# Fitting a helical minibinder to dTTP/UTP pyrophosphatase

How does a binder grip a surface where oily side chains lie among charged and polar ones? Covering a nonpolar group releases water, but covering a charge is costly unless it finds a partner. This site on the dTTP/UTP pyrophosphatase from Thermococci poses that problem to a 68-residue minibinder.

Target sequence: MLVLASASPRRREILSRFIREFQIIPSSASEECSIADPREHALELARRKAREVYERLGKKATVIGADTVVSIGGKILGKPGNEEEAFRMLKTLSGRMHLVTTGYCIIHRGEEHCGAVVTEVKFRELDEDLIWAYIRTGEPMDKAGAYGIQGKGGLFVEWIRGDYYNVVGFPIEIIWKLKELGFDVLSR

Starting binder: NEEEAEEALKAASENKKAKEDAVYEALAGGDPEELDRAIDELEEAQEEYRLSRMRLHEARQEARRRQQ

Folding the sequences together gives this model.
Amino acid sequence: MLVLASASPRRREILSRFIREFQIIPSSASEECSIADPREHALELARRKAREVYERLGKKATVIGADTVVSIGGKILGKPGNEEEAFRMLKTLSGRMHLVTTGYCIIHRGEEHCGAVVTEVKFRELDEDLIWAYIRTGEPMDKAGAYGIQGKGGLFVEWIRGDYYNVVGFPIEIIWKLKELGFDVLSR
Amino acid sequence: NEEEAEEALKAASENKKAKEDAVYEALAGGDPEELDRAIDELEEAQEEYRLSRMRLHEARQEARRRQQ
């Protein structure tokens, strides 16, 4: 049994393109984390989420945990707590390059297969009226860095350097790891 | 034979859904033995569903060859 330990519809959608059979069992692990380094932060939380679900299922399943962070100038931008915070985050990202880092952990047959993927993202210059129009859609409020590239936030992205699926929150490297573990990733 | 494969796929899909529900119920109930059994049964249902899809695909390809 393959399990995605995430409630993210975006991660579910990407995985479903390659894997026909899996279950969604969101992790209840604490997301409280004081690790400053984006890679280690994302990796730590990905492991927690995978381990919590793996143990809750009696150690019988293959479990995928993931965590995505946005950082600029070495500082992690979390999910905005309100619209004013979302505005400040988007202003900070405006016209600049930032990093999107996803940590992942696959627990398979008791072994942990973990990694982190980093992608560079450049925003266009954003005027304040455009930022507020985006915030009013509600799209920013559940996303690291207050935007989602797959949705209307894609309007802000000038270019990326790396893995688009990582920016969405589910790096394609996870699919390659599943293939290496013996999963059929192209069968429909 | 395409009709038989379609009915088998439908039955396998319904059974897979029932076994999925059983896993979530067993997880909520907290009984480790029930959860273990539910996971095994879901894995069996997933395999039957996979096989039913393969059989339908083959039946459809065969039907297309007969029309040519």

All structures and outcomes here are computed, so statements about binding describe the quality of a predicted interface, untested by experiment. Each mutant is made from, and compared with, the best design so far, called the incumbent.

## The nonpolar patch and the arginine edge

The first mutant changes V to F at position 23, D to S at position 36 and H to W at position 57. Predicted binding is greatly improved, and all three mutations enter the incumbent. On binder helix 1, V23 has no lasting target contact, whereas F23 reaches the target's M1, Q23, I25 and L57. On helix 2, position 36 trades a salt bridge to target K60 for a hydrogen bond, and W57 gains a contact with target R188. The phenyl ring plausibly covers a mostly nonpolar patch that valine cannot reach, though its contribution is not isolated.

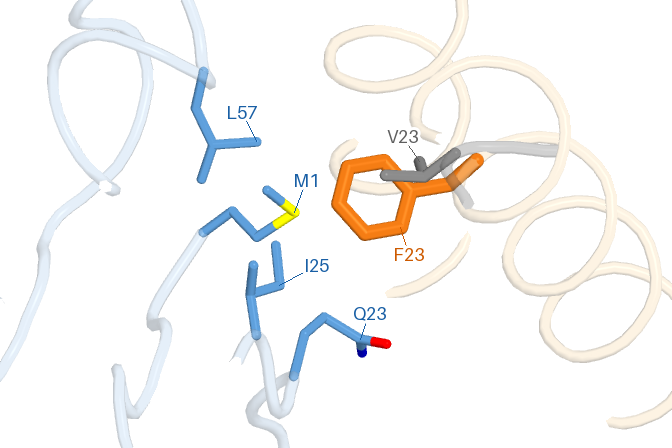
V to F at position 23 beside target M1, Q23, I25 and L57, with the old side chain gray, the new one orange and target residues blue. Each close-up shows one of several predicted models, with close polar atoms joined by dashes; the discussion ignores those that don't recur across predictions.

Next come Y to L at position 24, R to Y at position 53 and M to W at position 54. Predicted binding is sharply reduced, so the incumbent stays. Its Y24 hydrogen-bonds to target Q23 and the backbone of I24, its R53 lies against target R20 and R188, and its M54 grazes R188. The mutant cannot be placed reliably on the target. Leucine lacks tyrosine's hydroxyl, which may matter, as may the new rings on helix 2.

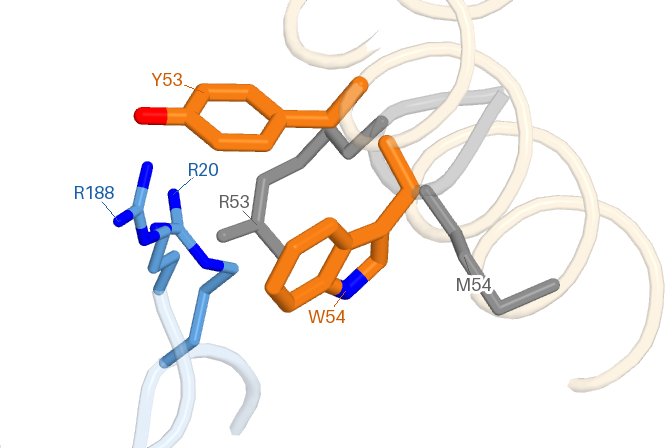
R to Y at position 53 and M to W at position 54, near target R20 and R188.

Changing E to S at position 43, L to I at position 51 and M to E at position 54 is expected to help, and this mutant becomes the incumbent. Binder E54 forms a salt bridge with target R188, which methionine only brushes. That pairing may outweigh the losses: S43 gives up glutamate's hydrogen bond and most of its contact with target M1, and binder Y24 loses its bond to the target backbone. Position 51 stays clear of the target with either residue.

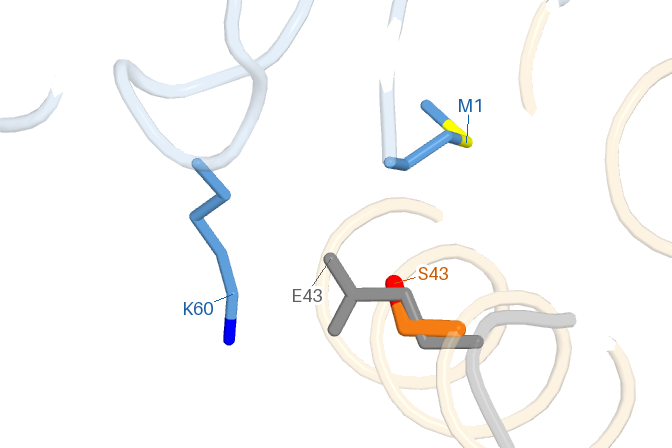
E to S at position 43, with target M1 and K60.

Another helix 2 mutant combines D to N at position 40, Q to L at position 46 and R to L at position 53. It is computed to be strongly unfavorable and is dropped. In the incumbent, D40 pairs with target K60, Q46 rests on target E21, and R53 meets target R20 despite their like charges. No dependable pose emerges for the mutant, but stripping charge and polarity seems a poor match for these charged neighbors.

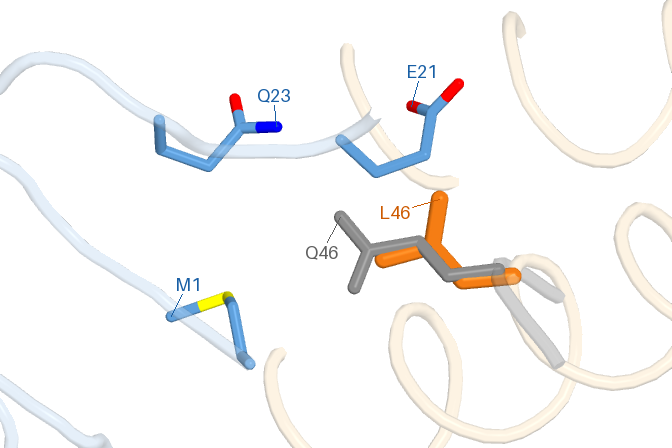
Q to L at position 46, overlaid on the earlier design's pose, with target M1, E21 and Q23.

A lone reversion, W to H at position 57, leaves predicted binding essentially unchanged, and the incumbent keeps tryptophan. In this background neither ring holds a steady contact with the target. This suggests that the first mutant's gain owes more to position 23, position 36 or both.

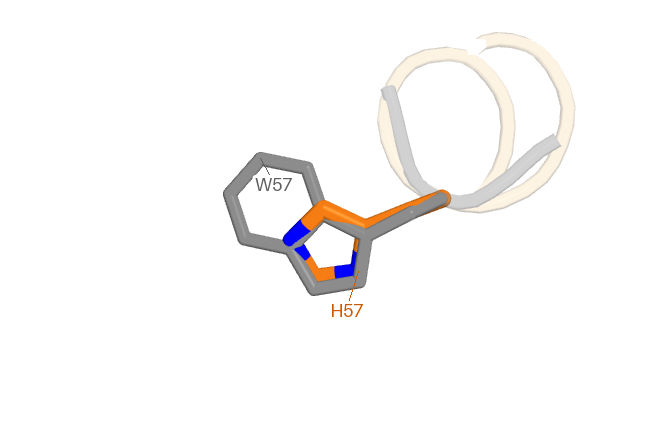
W to H at position 57, with no target residue near enough to draw.

## Around target K60 and L57

Mutating S to W at position 36 is expected to hurt badly, so serine stays. The tryptophan lies against target G58 and K60, but serine's hydrogen bond to K60 disappears. A small polar partner appears to suit this lysine-bearing loop better than a bulky ring.

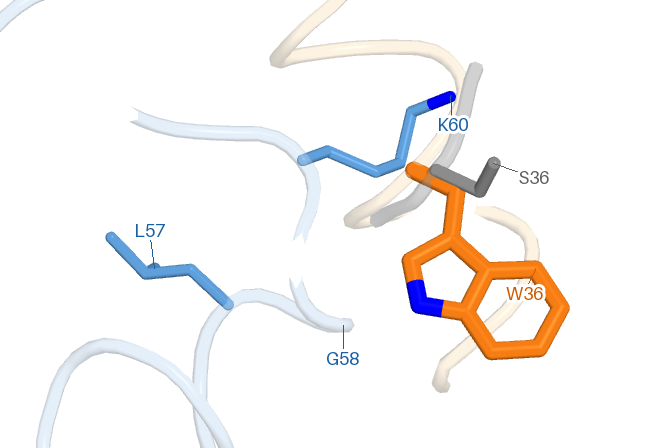
S to W at position 36, beside target L57, G58 and K60.

With F to V at position 23, L to V at position 35 and S to E at position 36, predicted binding is greatly reduced, and the incumbent stands. Its F23 and L35 both touch target L57, while S36 bonds to target K60. The mutant's placement is uncertain. The shorter valines probably leave the nonpolar patch poorly covered, although the glutamate could also contribute.

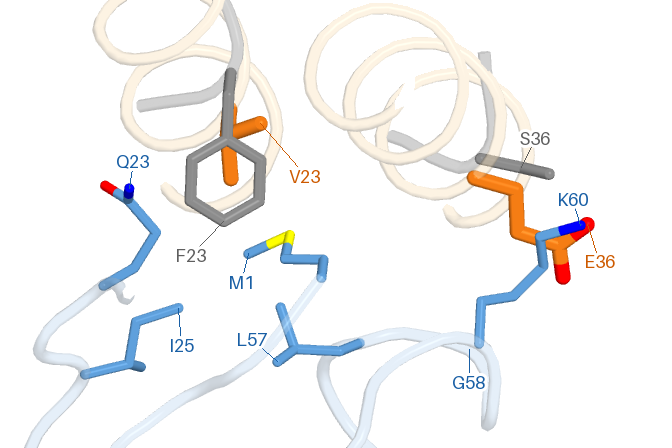
F to V at position 23 and S to E at position 36, with target residues including I25, L57 and K60.

The single mutation I to T at position 39 is computed to be highly unfavorable and is not kept. Binder I39 nestles among target M1, L57 and K60, and with threonine the model finds no convincing bound arrangement. Both side chains branch near the backbone, but threonine is smaller and carries a hydroxyl, so the position seems to need nonpolar bulk.

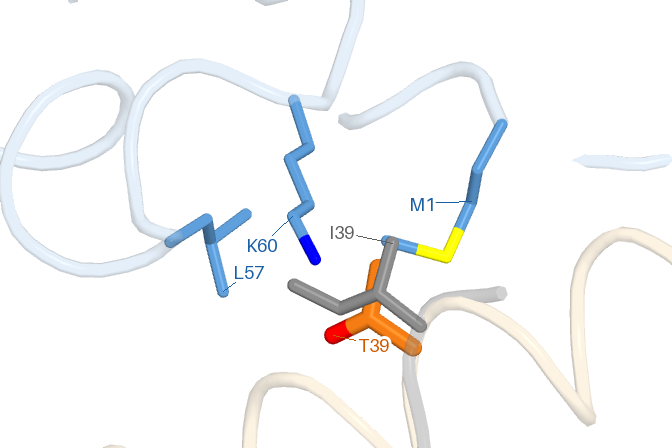
I to T at position 39, among target M1, L57 and K60.

## The target strand at Q23 and its surroundings

A mutant with F to Y at position 23, Y to N at position 24 and Q to T at position 46 shows much reduced predicted binding and is set aside. It adds a hydroxyl to the ring covering the nonpolar patch and shortens the side chains that meet target Q23 and E21. Without a trustworthy pose, any of these remains a possible cause.

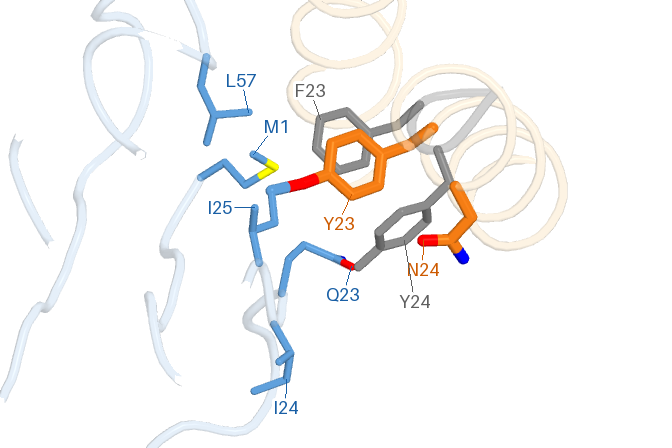
F to Y at position 23 and Y to N at position 24, with target M1, Q23, I24, I25 and L57.

After E to Q at position 20, predicted binding is about the same, and the incumbent retains glutamate. The neutral amide removes a like-charge approach to target E21, and it touches and hydrogen-bonds to target Q23. Binder Y24 also regains its bond to the backbone of target I24. These apparently better contacts do not explain the flat result.

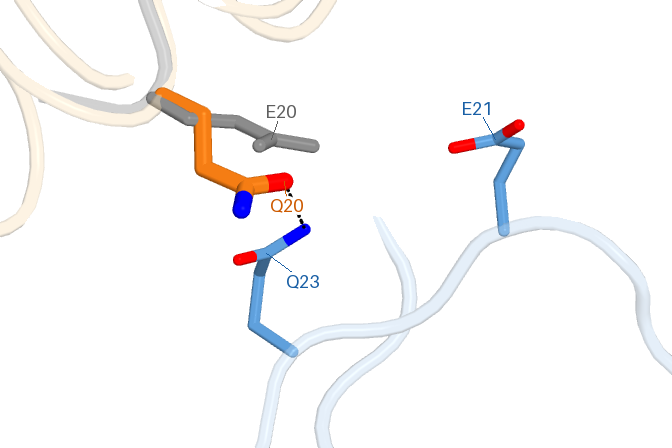
E to Q at position 20, near target E21 and Q23.

Combining F to Y at position 23, L to E at position 35 and I to F at position 39 is expected to hurt severely, and none is adopted. All three original residues contact target L57, and the mutant has no well-defined position on the target. A hydroxyl and a charge may be costly to bury here, and a ring at 39 may crowd its neighbors.

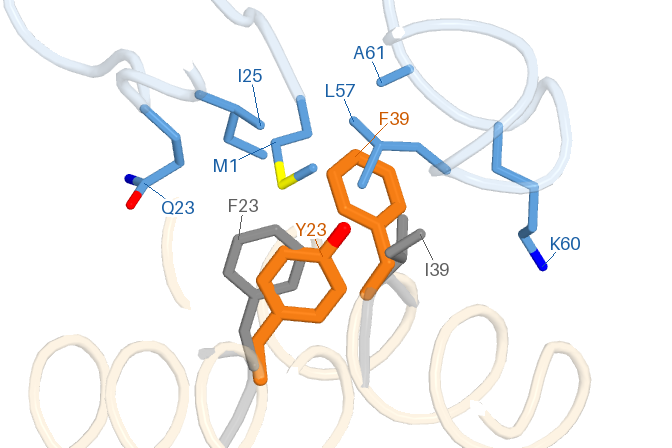
I to F at position 39 and F to Y at position 23, overlaid on the earlier pose, with target residues including M1, L57 and K60.

On helix 2, Y to L at position 49 is computed to be favorable, giving a new incumbent. Tyrosine leans on target E21, whereas leucine hardly reaches it. Binder R53 now forms a salt bridge with that glutamate, and binder E20 exchanges its closeness to E21 for packing and a hydrogen bond with target Q23. Binder K16 loses its packing against E21 but keeps its salt bridge. Removing the ring may let the neighboring polar groups pair more effectively.

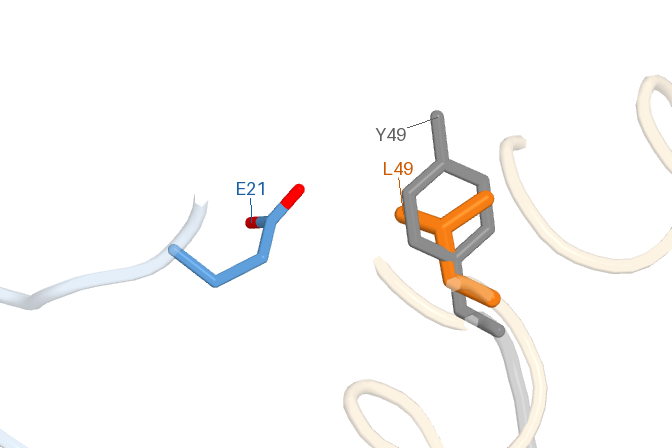
Y to L at position 49, beside target E21.

## Across both binder helices

The next mutant carries L to Y at position 35, S to E at position 36 and I to V at position 39. Predicted binding is heavily reduced, leaving the incumbent in place. Its L35 and I39 share target L57, and its S36 hydrogen-bonds to target K60. The new contacts cannot be assigned with confidence. Enlarging one packing residue while shrinking another may spoil the fit, and offering K60 a carboxylate evidently does not rescue it.

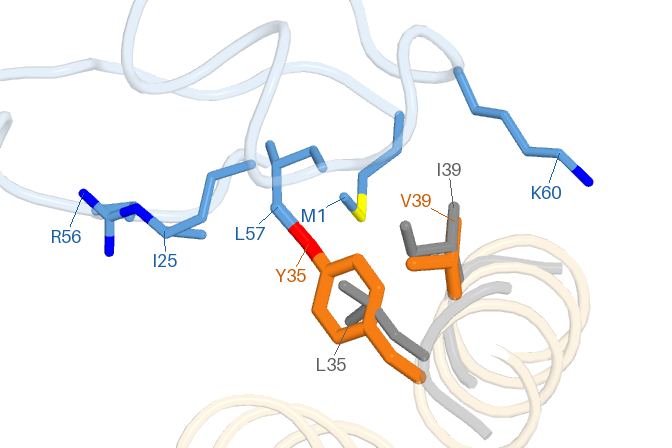
I to V at position 39 and L to Y at position 35, with target M1, I25, R56, L57 and K60.

Together, Y to G at position 24, L to E at position 27 and R to Y at position 53 are computed to be very unfavorable and are discarded. The original residues meet target Q23, I25 and the R20–E21 pair, respectively. No reliable complex is modelled, but each mutation has a possible cost: glycine destabilizes helices, glutamate puts charge beside nonpolar I25, and tyrosine cannot form a salt bridge with E21.

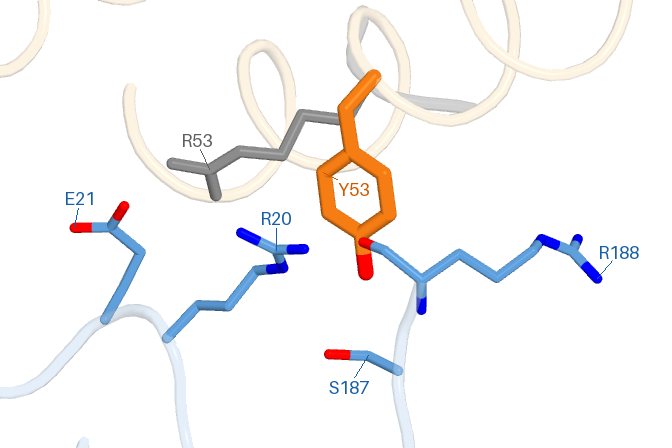
R to Y at position 53, overlaid on the earlier pose, with target R20, E21, S187 and R188.

Mutating K to V at position 16, F to Q at position 23 and L to N at position 49 greatly reduces predicted binding, and the incumbent holds. The mutant's pose is unresolved. Losing K16's salt bridge to target E21 and F23's cover of the nonpolar patch seems likelier to matter than losing L49's faint contact with E21, though the effects cannot be separated.

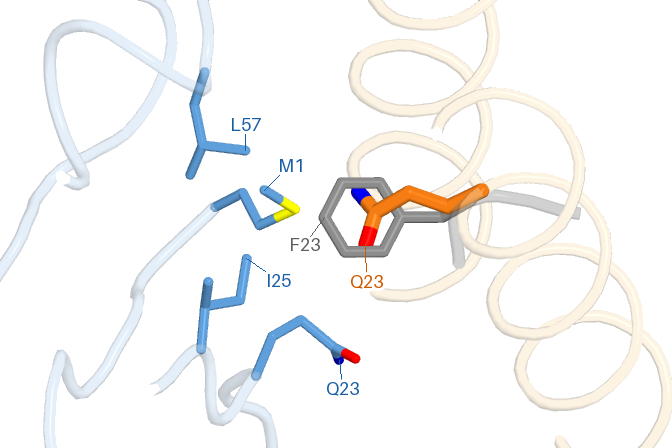
F to Q at position 23, overlaid on the earlier pose, with target M1, Q23, I25 and L57.

On its own, E to H at position 20 is expected to hurt, so glutamate remains. Histidine preserves the hydrogen bond to target Q23 but loses the packing against it. Since glutamine is tolerated in an earlier background, a flexible polar arm may matter more here than charge.

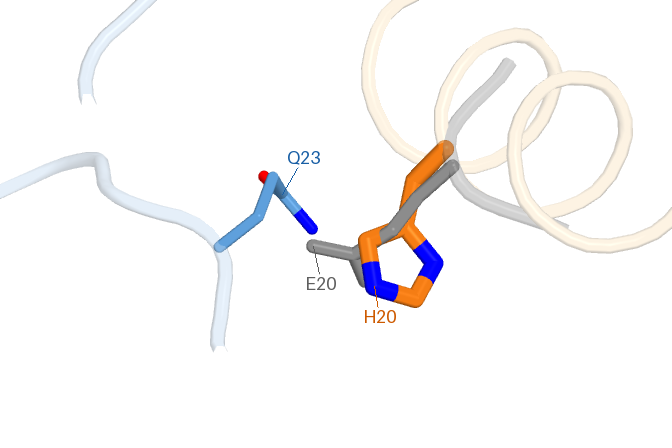
E to H at position 20, next to target Q23.

For F to V at position 23, R to M at position 53 and E to M at position 54, the computed effect is strongly unfavorable, and nothing carries forward. The model cannot settle on a placement. Methionines cannot replace the salt bridges to target E21 and R188, and valine lacks phenylalanine's reach, so both the charged edge and the nonpolar patch may suffer.

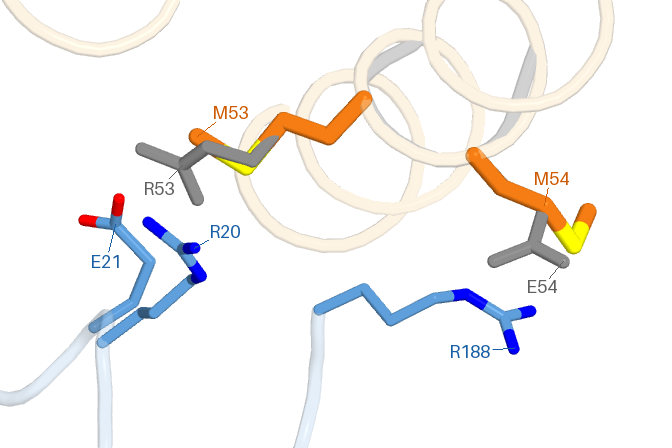
R to M at position 53 and E to M at position 54, overlaid on the earlier pose, with target R20, E21 and R188.

Predicted binding is effectively unchanged by N to S at position 1, and the incumbent keeps asparagine. Neither residue at this end of the binder engages the target steadily, which fits the neutral outcome.

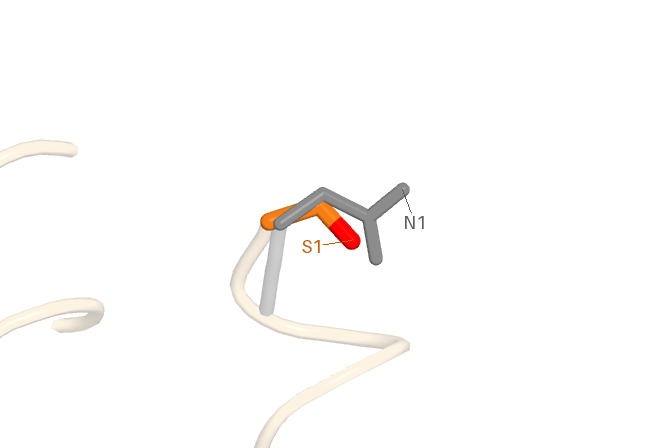
N to S at position 1, with no target residue close enough to show.

## The whole interface

The best design is the incumbent that arises from Y to L at position 49. It also carries F23, S36, S43, I51, E54 and W57 from earlier mutations. Its interface is modelled with confidence, and its predicted binding is greatly improved over the start.

Final binder: NEEEAEEALKAASENKKAKEDAFYEALAGGDPEELSRAIDELSEAQEELRISRERLWEARQEARRRQQ

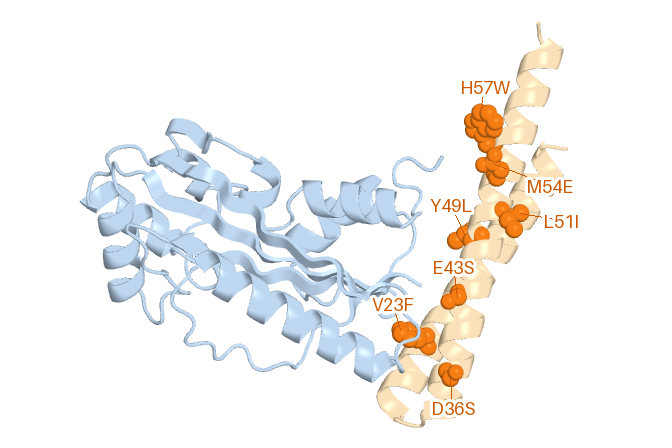
The final complex, with the target pale blue, the binder pale orange and side chains that differ from the start as orange spheres.

The predictions favor a nonpolar center, with binder F23, L27, L35, I39 and L42 covering target M1, I25 and L57. Of these, only I39 is tested alone. Around that center, they favor matched polar partners: small S36 and acidic D40 for target K60, basic K16 and R53 for target E21, acidic E54 for target R188, and Y24 with a flexible polar residue at 20 for target Q23. Leucine is preferred to tyrosine at 49.

They disfavor shrinking the central side chains or making them polar, placing tryptophan at 36 or histidine at 20, and combinations that strip away the surrounding salt bridges.